The target is a helix-turn-helix transcriptional regulator from Enterobacterales. The site of interest is a mostly helical surface with neighboring loops, and the binder is a nanobody of 119 residues. Nothing here has been tested in a lab: all structures and effects on binding are computed.

Target sequence: MTAYELRLWRCGMGWTQERASEELGVSFPTYKRMELKRNGKLPATIPLTVEYATTTLTLKAMLQGFHQMNKAQVLIQLQQILSGDRNDT

Starting nanobody: EVKLVESGGGLVQPGGSLRLSCAASGFTDFIFLMGWYRQTPGKQRDLVADITFNGNINYGDSVKGRFTISRDNTKNTVYLQMNSLKPEDTAVYYCARIGYGGGGFVEYWGQGTQVTVSS

Co-folded model of the target and the binder:
């Protein structure tokens, strides 16, 4: 998971960085560093535990919207989010 | 193909009103966020308003009380009602969406529509 992907996740949830830190159980300064892109240095590493937490929170949000999707669409979304792979087709 | 098209921009006098529309086609993603951003030359895009999949709304500080975001799910369209327009509101207005599809979060942008507020 990249800092850009984390930012898109947070924006998609409609949260401030402070709210996202609370939902993930990390400090606000720690969360801000995870979204940073740094010139001339390796980008901040996003812990695998944080990536799993974002996946769980995404699934939780999608559950509220699944009644608007057909069964095939739901299965595709679950497969994509749990695998983490982008489908090129 | 995913496509976002803005309309409703134009020239208006200070204190006037405009209504922007953003129609979408080709979406298969679960859409988490829809919103409006604006940009003046040489500056970054700023949040104007967004609305989440569950109806939560957020406004930029400079537009609170003057602008209203709404959506029509039957037309797959999001609207921005802009009242009490000021010269400072002059910008290109972009609609945007954040969805989950193809194994990740993806952001989609329209081409932009010019709003000009002047005497």
């Amino acid at each position: 998971m990249t800092a850009y992907e984390l930012r898109l996740w947070r924006c998609g949830m409609g949260w401030t960085q402070e709210r996202a830190s609370e939902e993930l159980g990390v400090s606000f300064p720690t969360y801000k560093r995870m979204e940073l892109k740094r010139n001339g240095k390796l980008p901040a590493t996003i812990p695998l535990t944080v990536e799993y937490a974002t996946t769980t929170l995404t699934l939780k949000a999608m559950l509220q919207g699944f009644h608007q999707m057909n069964k095939a669409q739901v299965l595709i979304q679950l497969q994509q989010i749990l695998s983490g792979d982008r489908n090129d087709t | 193909e995913v496509k976002l098209v803005e309309s409703g921009g134009g020239l208006v006098q200070p204190g006037g009103s405009l209504r922007l529309s953003c129609a979408a086609s080709g979406f298969t993603d679960f859409i988490f966020l829809m919103g409006w951003y604006r940009q003046t030359p040489g500056k970054q895009r700023d949040l104007v308003a967004d609305i989440t999949f569950n109806g939560n709304i957020n406004y930029g500080d400079s537009v609170k009380g003057r602008f209203t975001i709404s959506r029509d799910n039957t037309k797959n369209t999001v609207y921005l009602q802009m009242n009490s327009l000021k010269p400072e509101d002059t910008a290109v207005y972009y609609c945007a969406r954040i969805g989950y599809g193809g194994g990740g979060f993806v952001e989609y942008w329209g081409q932009g529509t010019q709003v000009t507020v002047s005497s």

Numbering runs sequentially along each chain, without an antibody scheme. Target residues are always labeled as such, and all others belong to the nanobody.

All three binding loops touch the site at the start. In CDR1, F30 and F32 lie against target M62 and its surroundings. In CDR2, F53 meets target A61 and Q64, while CDR3 stretches from target Y4 and L8 to target Q80 and I81. Each candidate is made from the best design so far, called the baseline, and compared with it.

The first candidate is F30L+T52A+I98M+G101L. F30 rests on target M62, G65 and M69, and I98 on target C11 and G12, while T52 and G101 only graze the surface. Predicted binding is greatly reduced, and the nanobody cannot be placed reliably. Reshaping two packed side chains at once may be too disruptive.

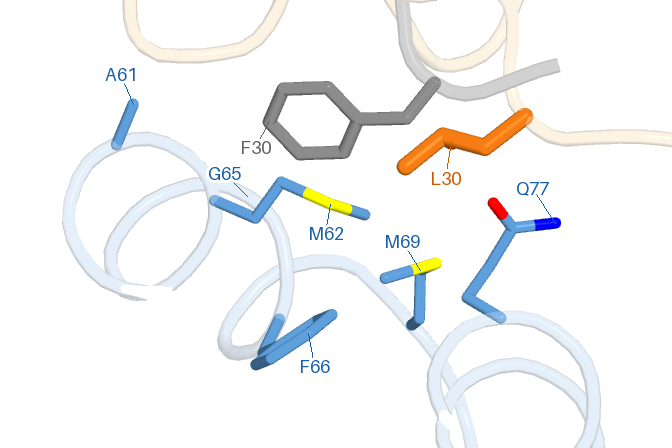
F30L near target M62, G65 and M69, with the old side chain in gray, the new one in orange and target residues in blue. Here and below, any dashes link polar atoms that lie close in one sampled model; a bond that most other predictions lack is treated as absent in the text.

F30I+G102Y+G104R+F105W changes F30 along with part of CDR3. There, G102 has a backbone hydrogen bond to target Q80, G104 has no steady partner, and F105 sits on target L8, W9 and T58. Computed binding goes up, making this the baseline. I30 packs against target M62, Q77, Q80 and I81, R104 forms a salt bridge with target E5, and the larger ring of W105 adds target E5 to the old contacts. Y102 touches only lightly, but the T28 backbone now bonds to target Q80. Better packing and charge pairing are plausible reasons, though their shares cannot be separated.

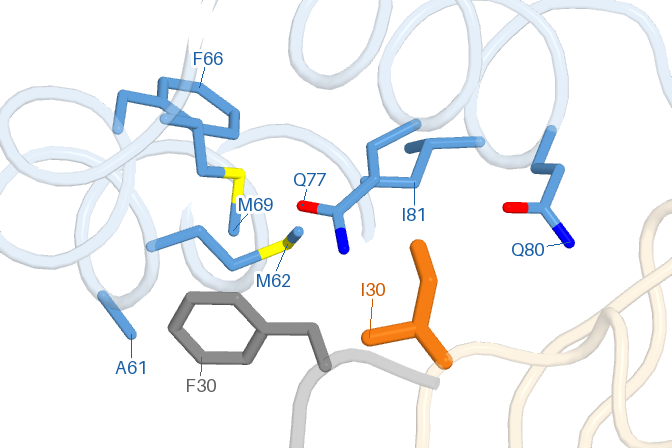
F30I among target M62, Q77, Q80 and I81.

In I98F+Y102H, the outgoing isoleucine now leans on target L8, and the tyrosine skims target Q80, G84 and D85. The pair is predicted to be very damaging, with no dependable model of the complex. A rigid phenyl ring may not fit where isoleucine does.

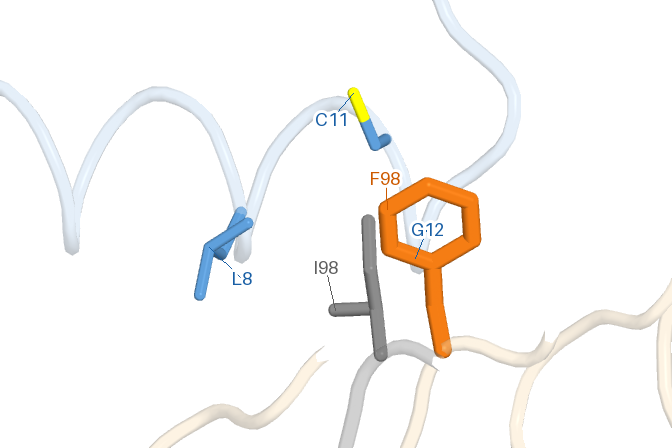
I98F beside target L8, C11 and G12.

Next comes T52L+Y102G+E107I. T52 brushes target G12 and G14, Y102 has only its light contacts, and E107 hydrogen-bonds to target Y4 while lying against target L8. Predicted binding is improved, and all three mutations carry forward. L52 rests on target G14, the restored G102 has no steady contact, and I107 packs against target Y4 and L8. That nonpolar patch may suit isoleucine better than a charged glutamate, and glycine may let the loop bend more easily.

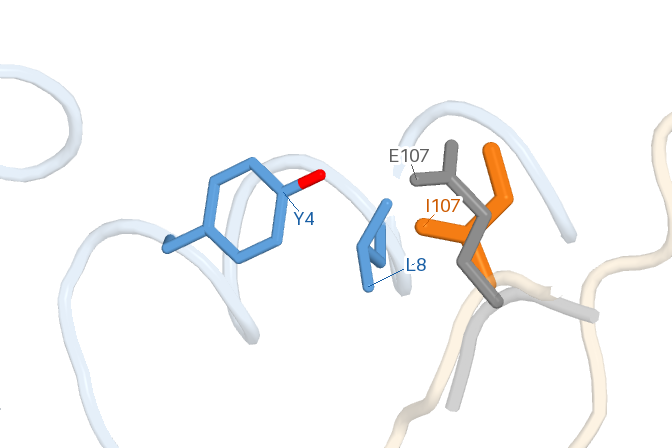
E107I next to target Y4 and L8.

I98V+R104S+W105F shrinks three side chains. I98 contacts target L8, R104 now only grazes target E5, and W105 covers target E5, L8, W9 and T58, with a backbone hydrogen bond to that glutamate. Computed binding drops steeply, and no trustworthy pose emerges. Thinner packing around target L8 is a likely contributor.

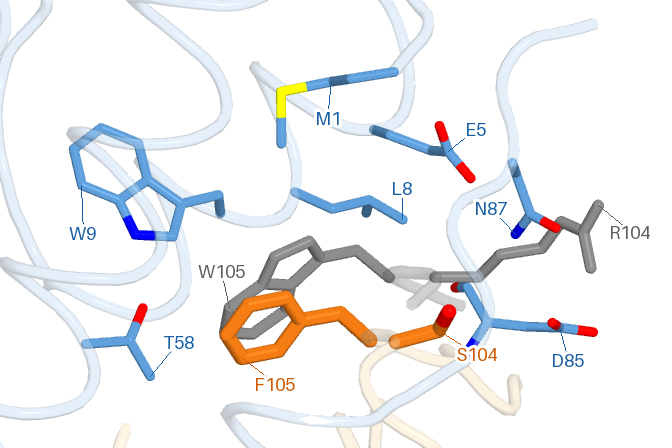
W105F and R104S with target E5, L8, W9 and T58.

G102T+I107F replaces a glycine without a steady partner and the isoleucine on target Y4 and L8. Predicted binding is much reduced, leaving the nanobody's position uncertain. Branched threonine could restrict the loop, or phenylalanine could be too bulky for the patch.

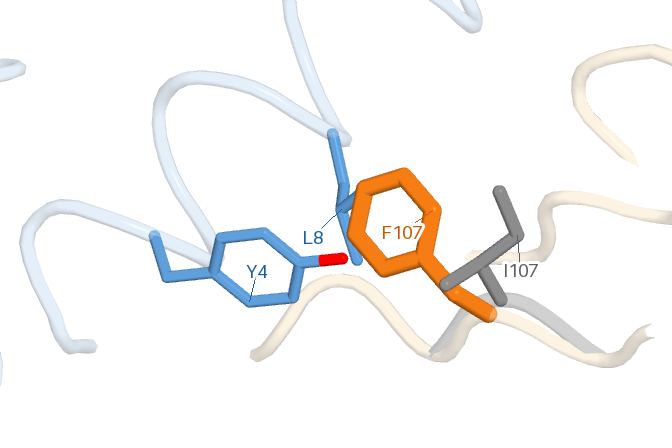
I107F, laid onto the baseline's pose, beside target Y4 and L8.

F32T+F53W+G103R involves all three loops. F32 lies on target G12, T58 and M62, F53 on target A61 and M62, and G103 faintly touches target E5 and G84. The combination is predicted to be highly damaging. W53 extends to target G65 and M69, and R103 reaches target R86, but T32 holds nothing steadily. The nanobody shifts, losing the T28 hydrogen bond and part of the I30 packing. The added contacts apparently cannot replace those organized around the F32 ring.

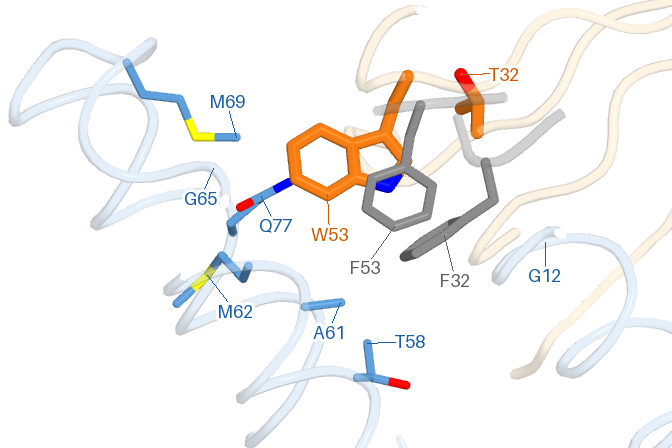
F53W and F32T near target G12, T58, A61 and M62.

With L33W+I98F+V106S, the residues replaced are L33, which skims target C11 and G12, I98, packed against target L8, and V106, which just reaches that same leucine. Computed binding goes far down, with no reliable pose. Both candidates containing I98F have fared this way, which suggests crowding, although neither tests it alone.

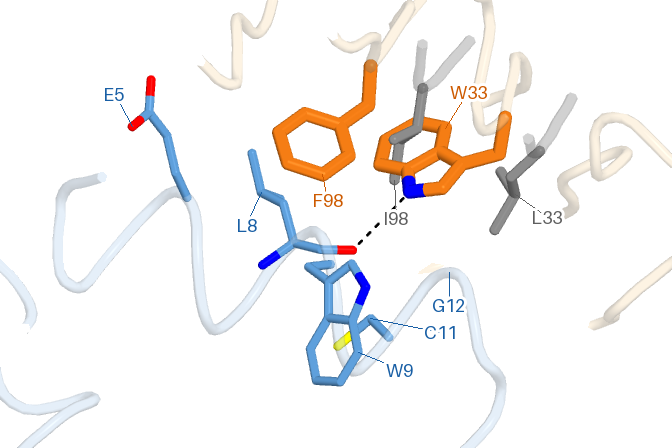
I98F and L33W by target L8, C11 and G12.

I30A+R104Q trims the isoleucine on target M62, Q77, Q80 and I81 and removes the positive charge near target E5. Predicted binding is sharply reduced. A30 still meets target M62 and Q77 and makes a backbone hydrogen bond to target Q80, but no longer packs against target Q80 or I81. Q104 touches only lightly, and W105 loses its backbone bond. Alanine is probably too short to fill the space, and the lost charge may matter too.

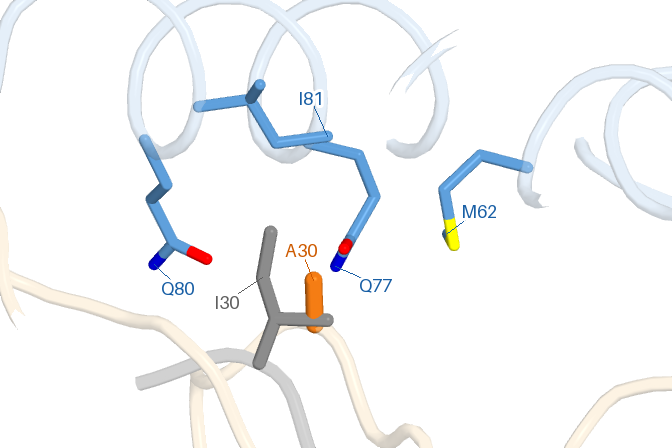
I30A facing target M62, Q77, Q80 and I81.

F32V+I98L+Y100W+R104T alters the ring on target G12, T58 and M62, along with the residues touching target L8, I81 and, lightly, E5. Computed binding falls a long way. No convincing pose is available to explain it, though valine would be expected to cover much less surface than F32.

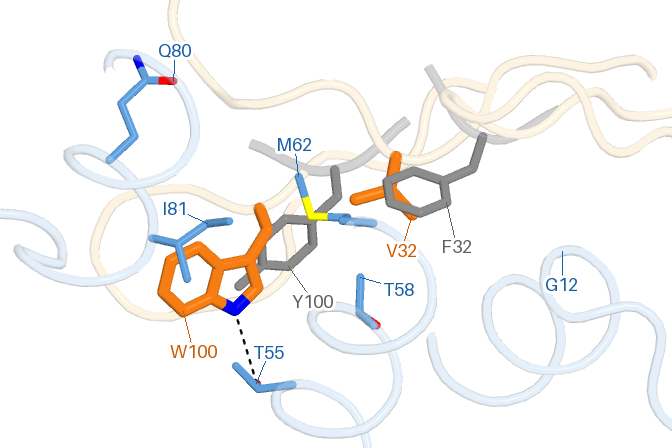
F32V and Y100W with target G12, T58, M62 and I81.

In L52I+F53L+W105S, L52 starts on target G14, F53 on target A61 and M62, and W105 across target E5, L8, W9 and T58. These mutations are predicted to be severely damaging. I52 and L53 make only glancing contacts, and S105 keeps just target E5. The nanobody moves, with Y100 leaving target I81 for target W9. The two lost aromatic rings probably help set its orientation.

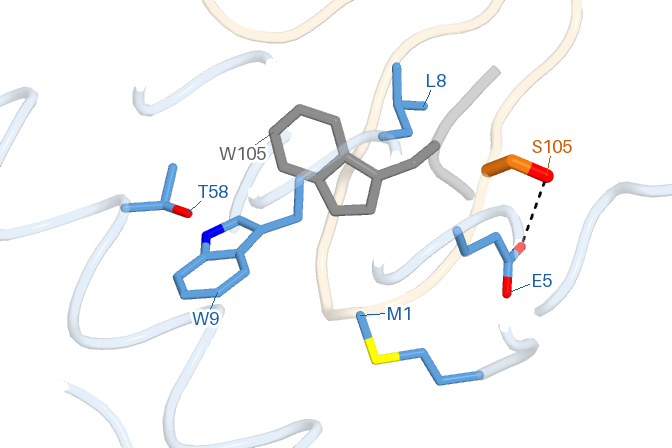
W105S opposite target E5, L8, W9 and T58.

Another candidate is I30H+L52T+Y100F+V106F. I30 sits among target M62, Q77, Q80 and I81, L52 meets target G14, Y100 meets target I81, and V106 brushes target L8. Predicted binding is strongly reduced. The new phenylalanines keep their predecessors' contacts, and T52 touches lightly. H30, however, packs only against target M69 and Q77, and the backbone bonds of T28 and W105 disappear. A flat, polar histidine looks like a poor substitute for isoleucine here.

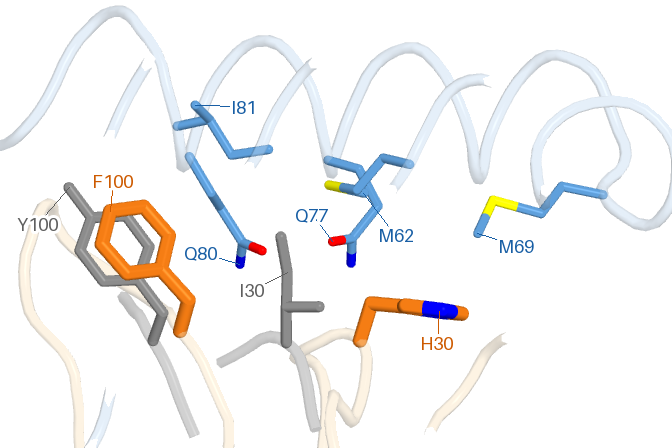
I30H and Y100F near target M62, M69, Q77 and I81.

L33W+W105F enlarges the leucine at the edge of target C11 and G12 and reduces the ring over target E5, L8, W9 and T58. Computed binding goes down heavily, and the complex has no well-defined arrangement. Phenylalanine at 105 supports a pose in the starting design, so bulk at 33 may be part of the problem.

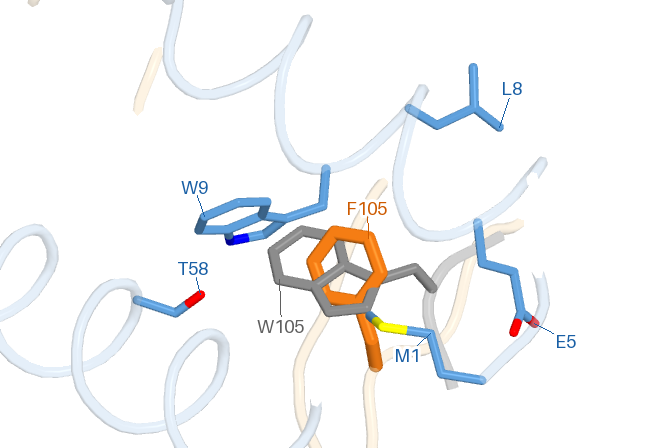
W105F against target E5, L8, W9 and T58.

M34T+L52T replaces a methionine with no steady target contact and the leucine on target G14. The pair is predicted to be advantageous and joins the baseline. T34 also stays off the target, and the restored T52 only skims target G12, M13 and G14, but L33 now packs against target G12. The mutated residues' own contacts do not explain the gain, which may come from a small adjustment of CDR1.

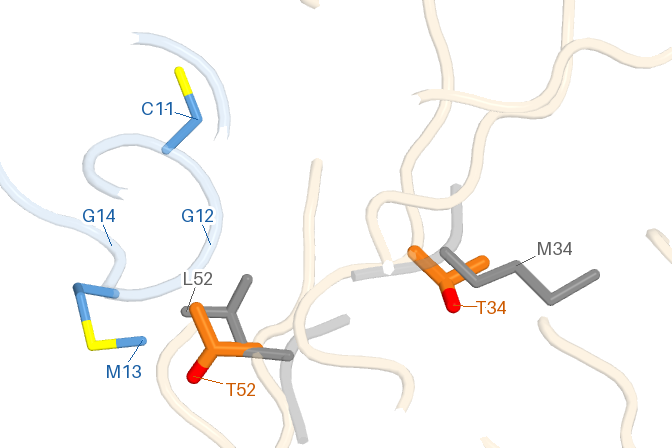
L52T and M34T with target C11, G12, M13 and G14.

V106Y+I107L changes two neighbors of target L8, which V106 grazes and I107 presses against. Predicted binding is reduced. Both replacements keep those same relationships, but W105 loses its packing on target T58. The cost may therefore be indirect, passed along the loop to the tryptophan.

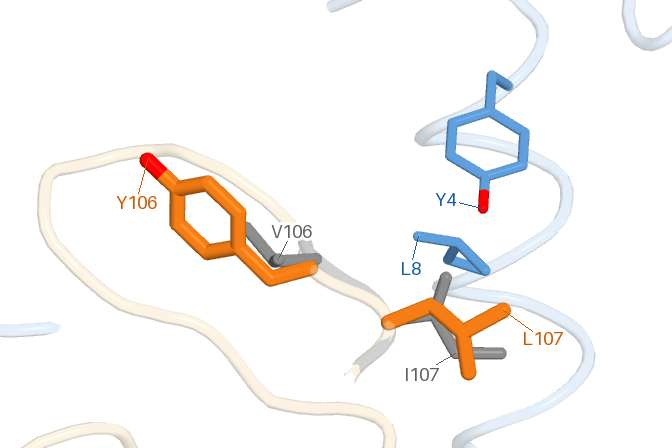
I107L and V106Y alongside target Y4 and L8.

G102S+W105R+V106P+I107W reworks much of CDR3. The G102 backbone now hydrogen-bonds to that of target N87, while W105, V106 and I107 gather around target L8. Computed binding plunges, and no credible pose remains. Arginine puts a charge against a largely nonpolar patch and proline constrains the backbone, so either could contribute.

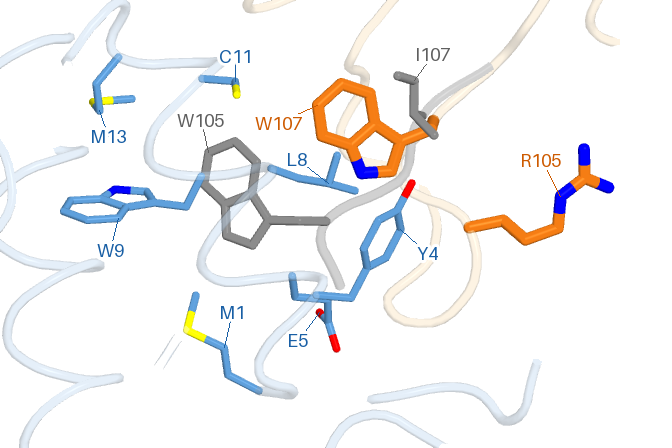
W105R and I107W, laid onto the baseline's pose, near target Y4, E5, L8 and W9.

In N54L+Y100T+R104K+W105S, N54 is lightly in touch with target A61, and R104 with target E5, R86 and N87. Y100 lies on target Q80 and I81, and W105 on the patch around target W9. The set is predicted to be very damaging, and its placement is unresolved. Exchanging two packed aromatic rings for small polar groups is the likeliest cause.

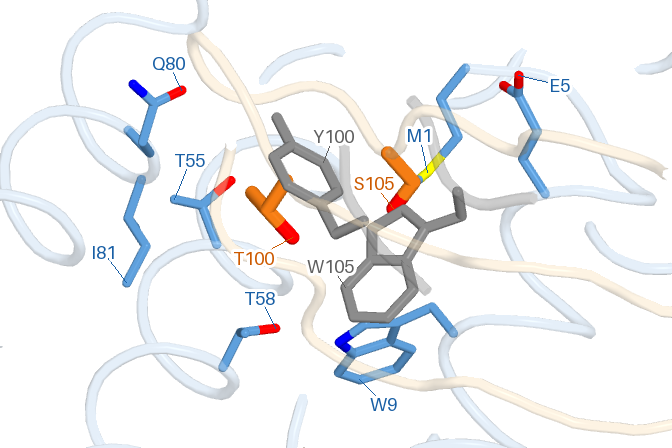
W105S and Y100T with target E5, W9, T58, Q80 and I81.

T28Y+I30Q+G102Y replaces T28 and G102, whose backbones bond to target Q80 and N87 respectively, and the isoleucine between target M62 and I81. Predicted binding is greatly reduced. In a shifted pose, Y28 has no steady partner, Q30 retains only target M62, and Y102 trades its hydrogen bond for packing on target Q80 and R86. W105 also loses its backbone bond. Like alanine and histidine, glutamine seems unable to reproduce the fit of I30.

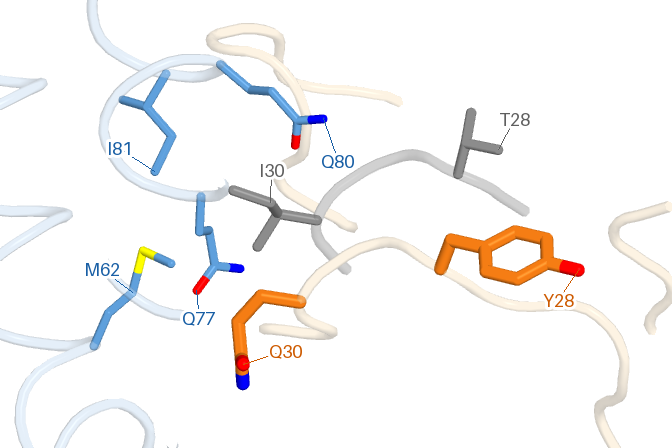
I30Q and T28Y beside target M62, Q77, Q80 and I81.

F32R+F53I+G103P+V106W changes F32, on target G12, M13, T58 and M62, and F53, on target A61 and M62. It also replaces G103, whose backbone bonds to target R86, and V106, at the fringe of target L8. Computed binding goes down sharply, without a dependable structure. Losing both rings around target M62 could be responsible, as could stiffening the loop with proline.

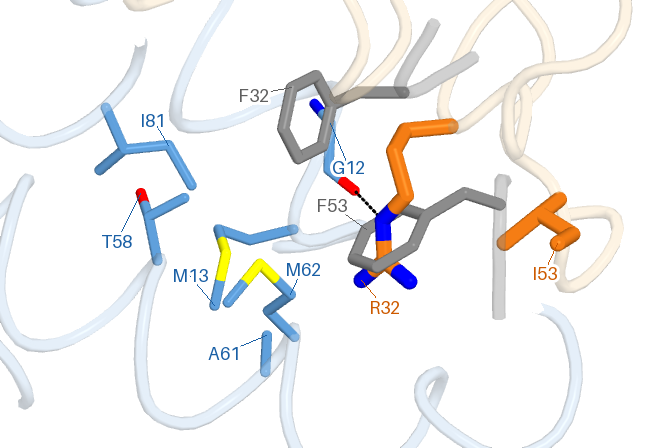
F32R and F53I near target G12, M13, T58, A61 and M62.

The best design overall is the baseline reached with M34T+L52T. Since positions 52 and 102 return to their original residues, it differs from the start by F30I+M34T+G104R+F105W+E107I. Its predicted binding is greatly improved over the start, and its interface is modeled with confidence.

Final nanobody: EVKLVESGGGLVQPGGSLRLSCAASGFTDIIFLTGWYRQTPGKQRDLVADITFNGNINYGDSVKGRFTISRDNTKNTVYLQMNSLKPEDTAVYYCARIGYGGGRWVIYWGQGTQVTVSS

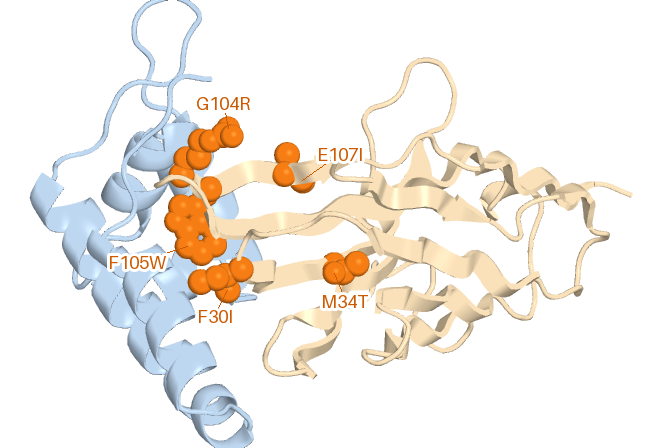
The whole final complex, with the target in pale blue, the nanobody in pale orange and side chains that differ from the start as orange spheres.

Against this target, the predictions favor closely fitted hydrophobic side chains on two patches. Around target M62 and I81, that means isoleucine at 30 and aromatic rings at 32, 53 and 100. Around target L8 and W9, it means tryptophan at 105 and isoleucines at 98 and 107, with L33 nearby on target G12. They also favor arginine at 104 near target E5, glycines at 102 and 103 whose backbones bond to target N87 and R86, and threonines at 34 and 52. Because the mutations come in groups, each individual preference is an inference.

The same predictions argue against small or polar replacements at 30, 32, 100 and 105, large rings at 33, 98 and 107, and proline in CDR3. Even similar-looking swaps deserve caution, and extra contacts at the rim are not expected to pay when they come at the expense of the central packing.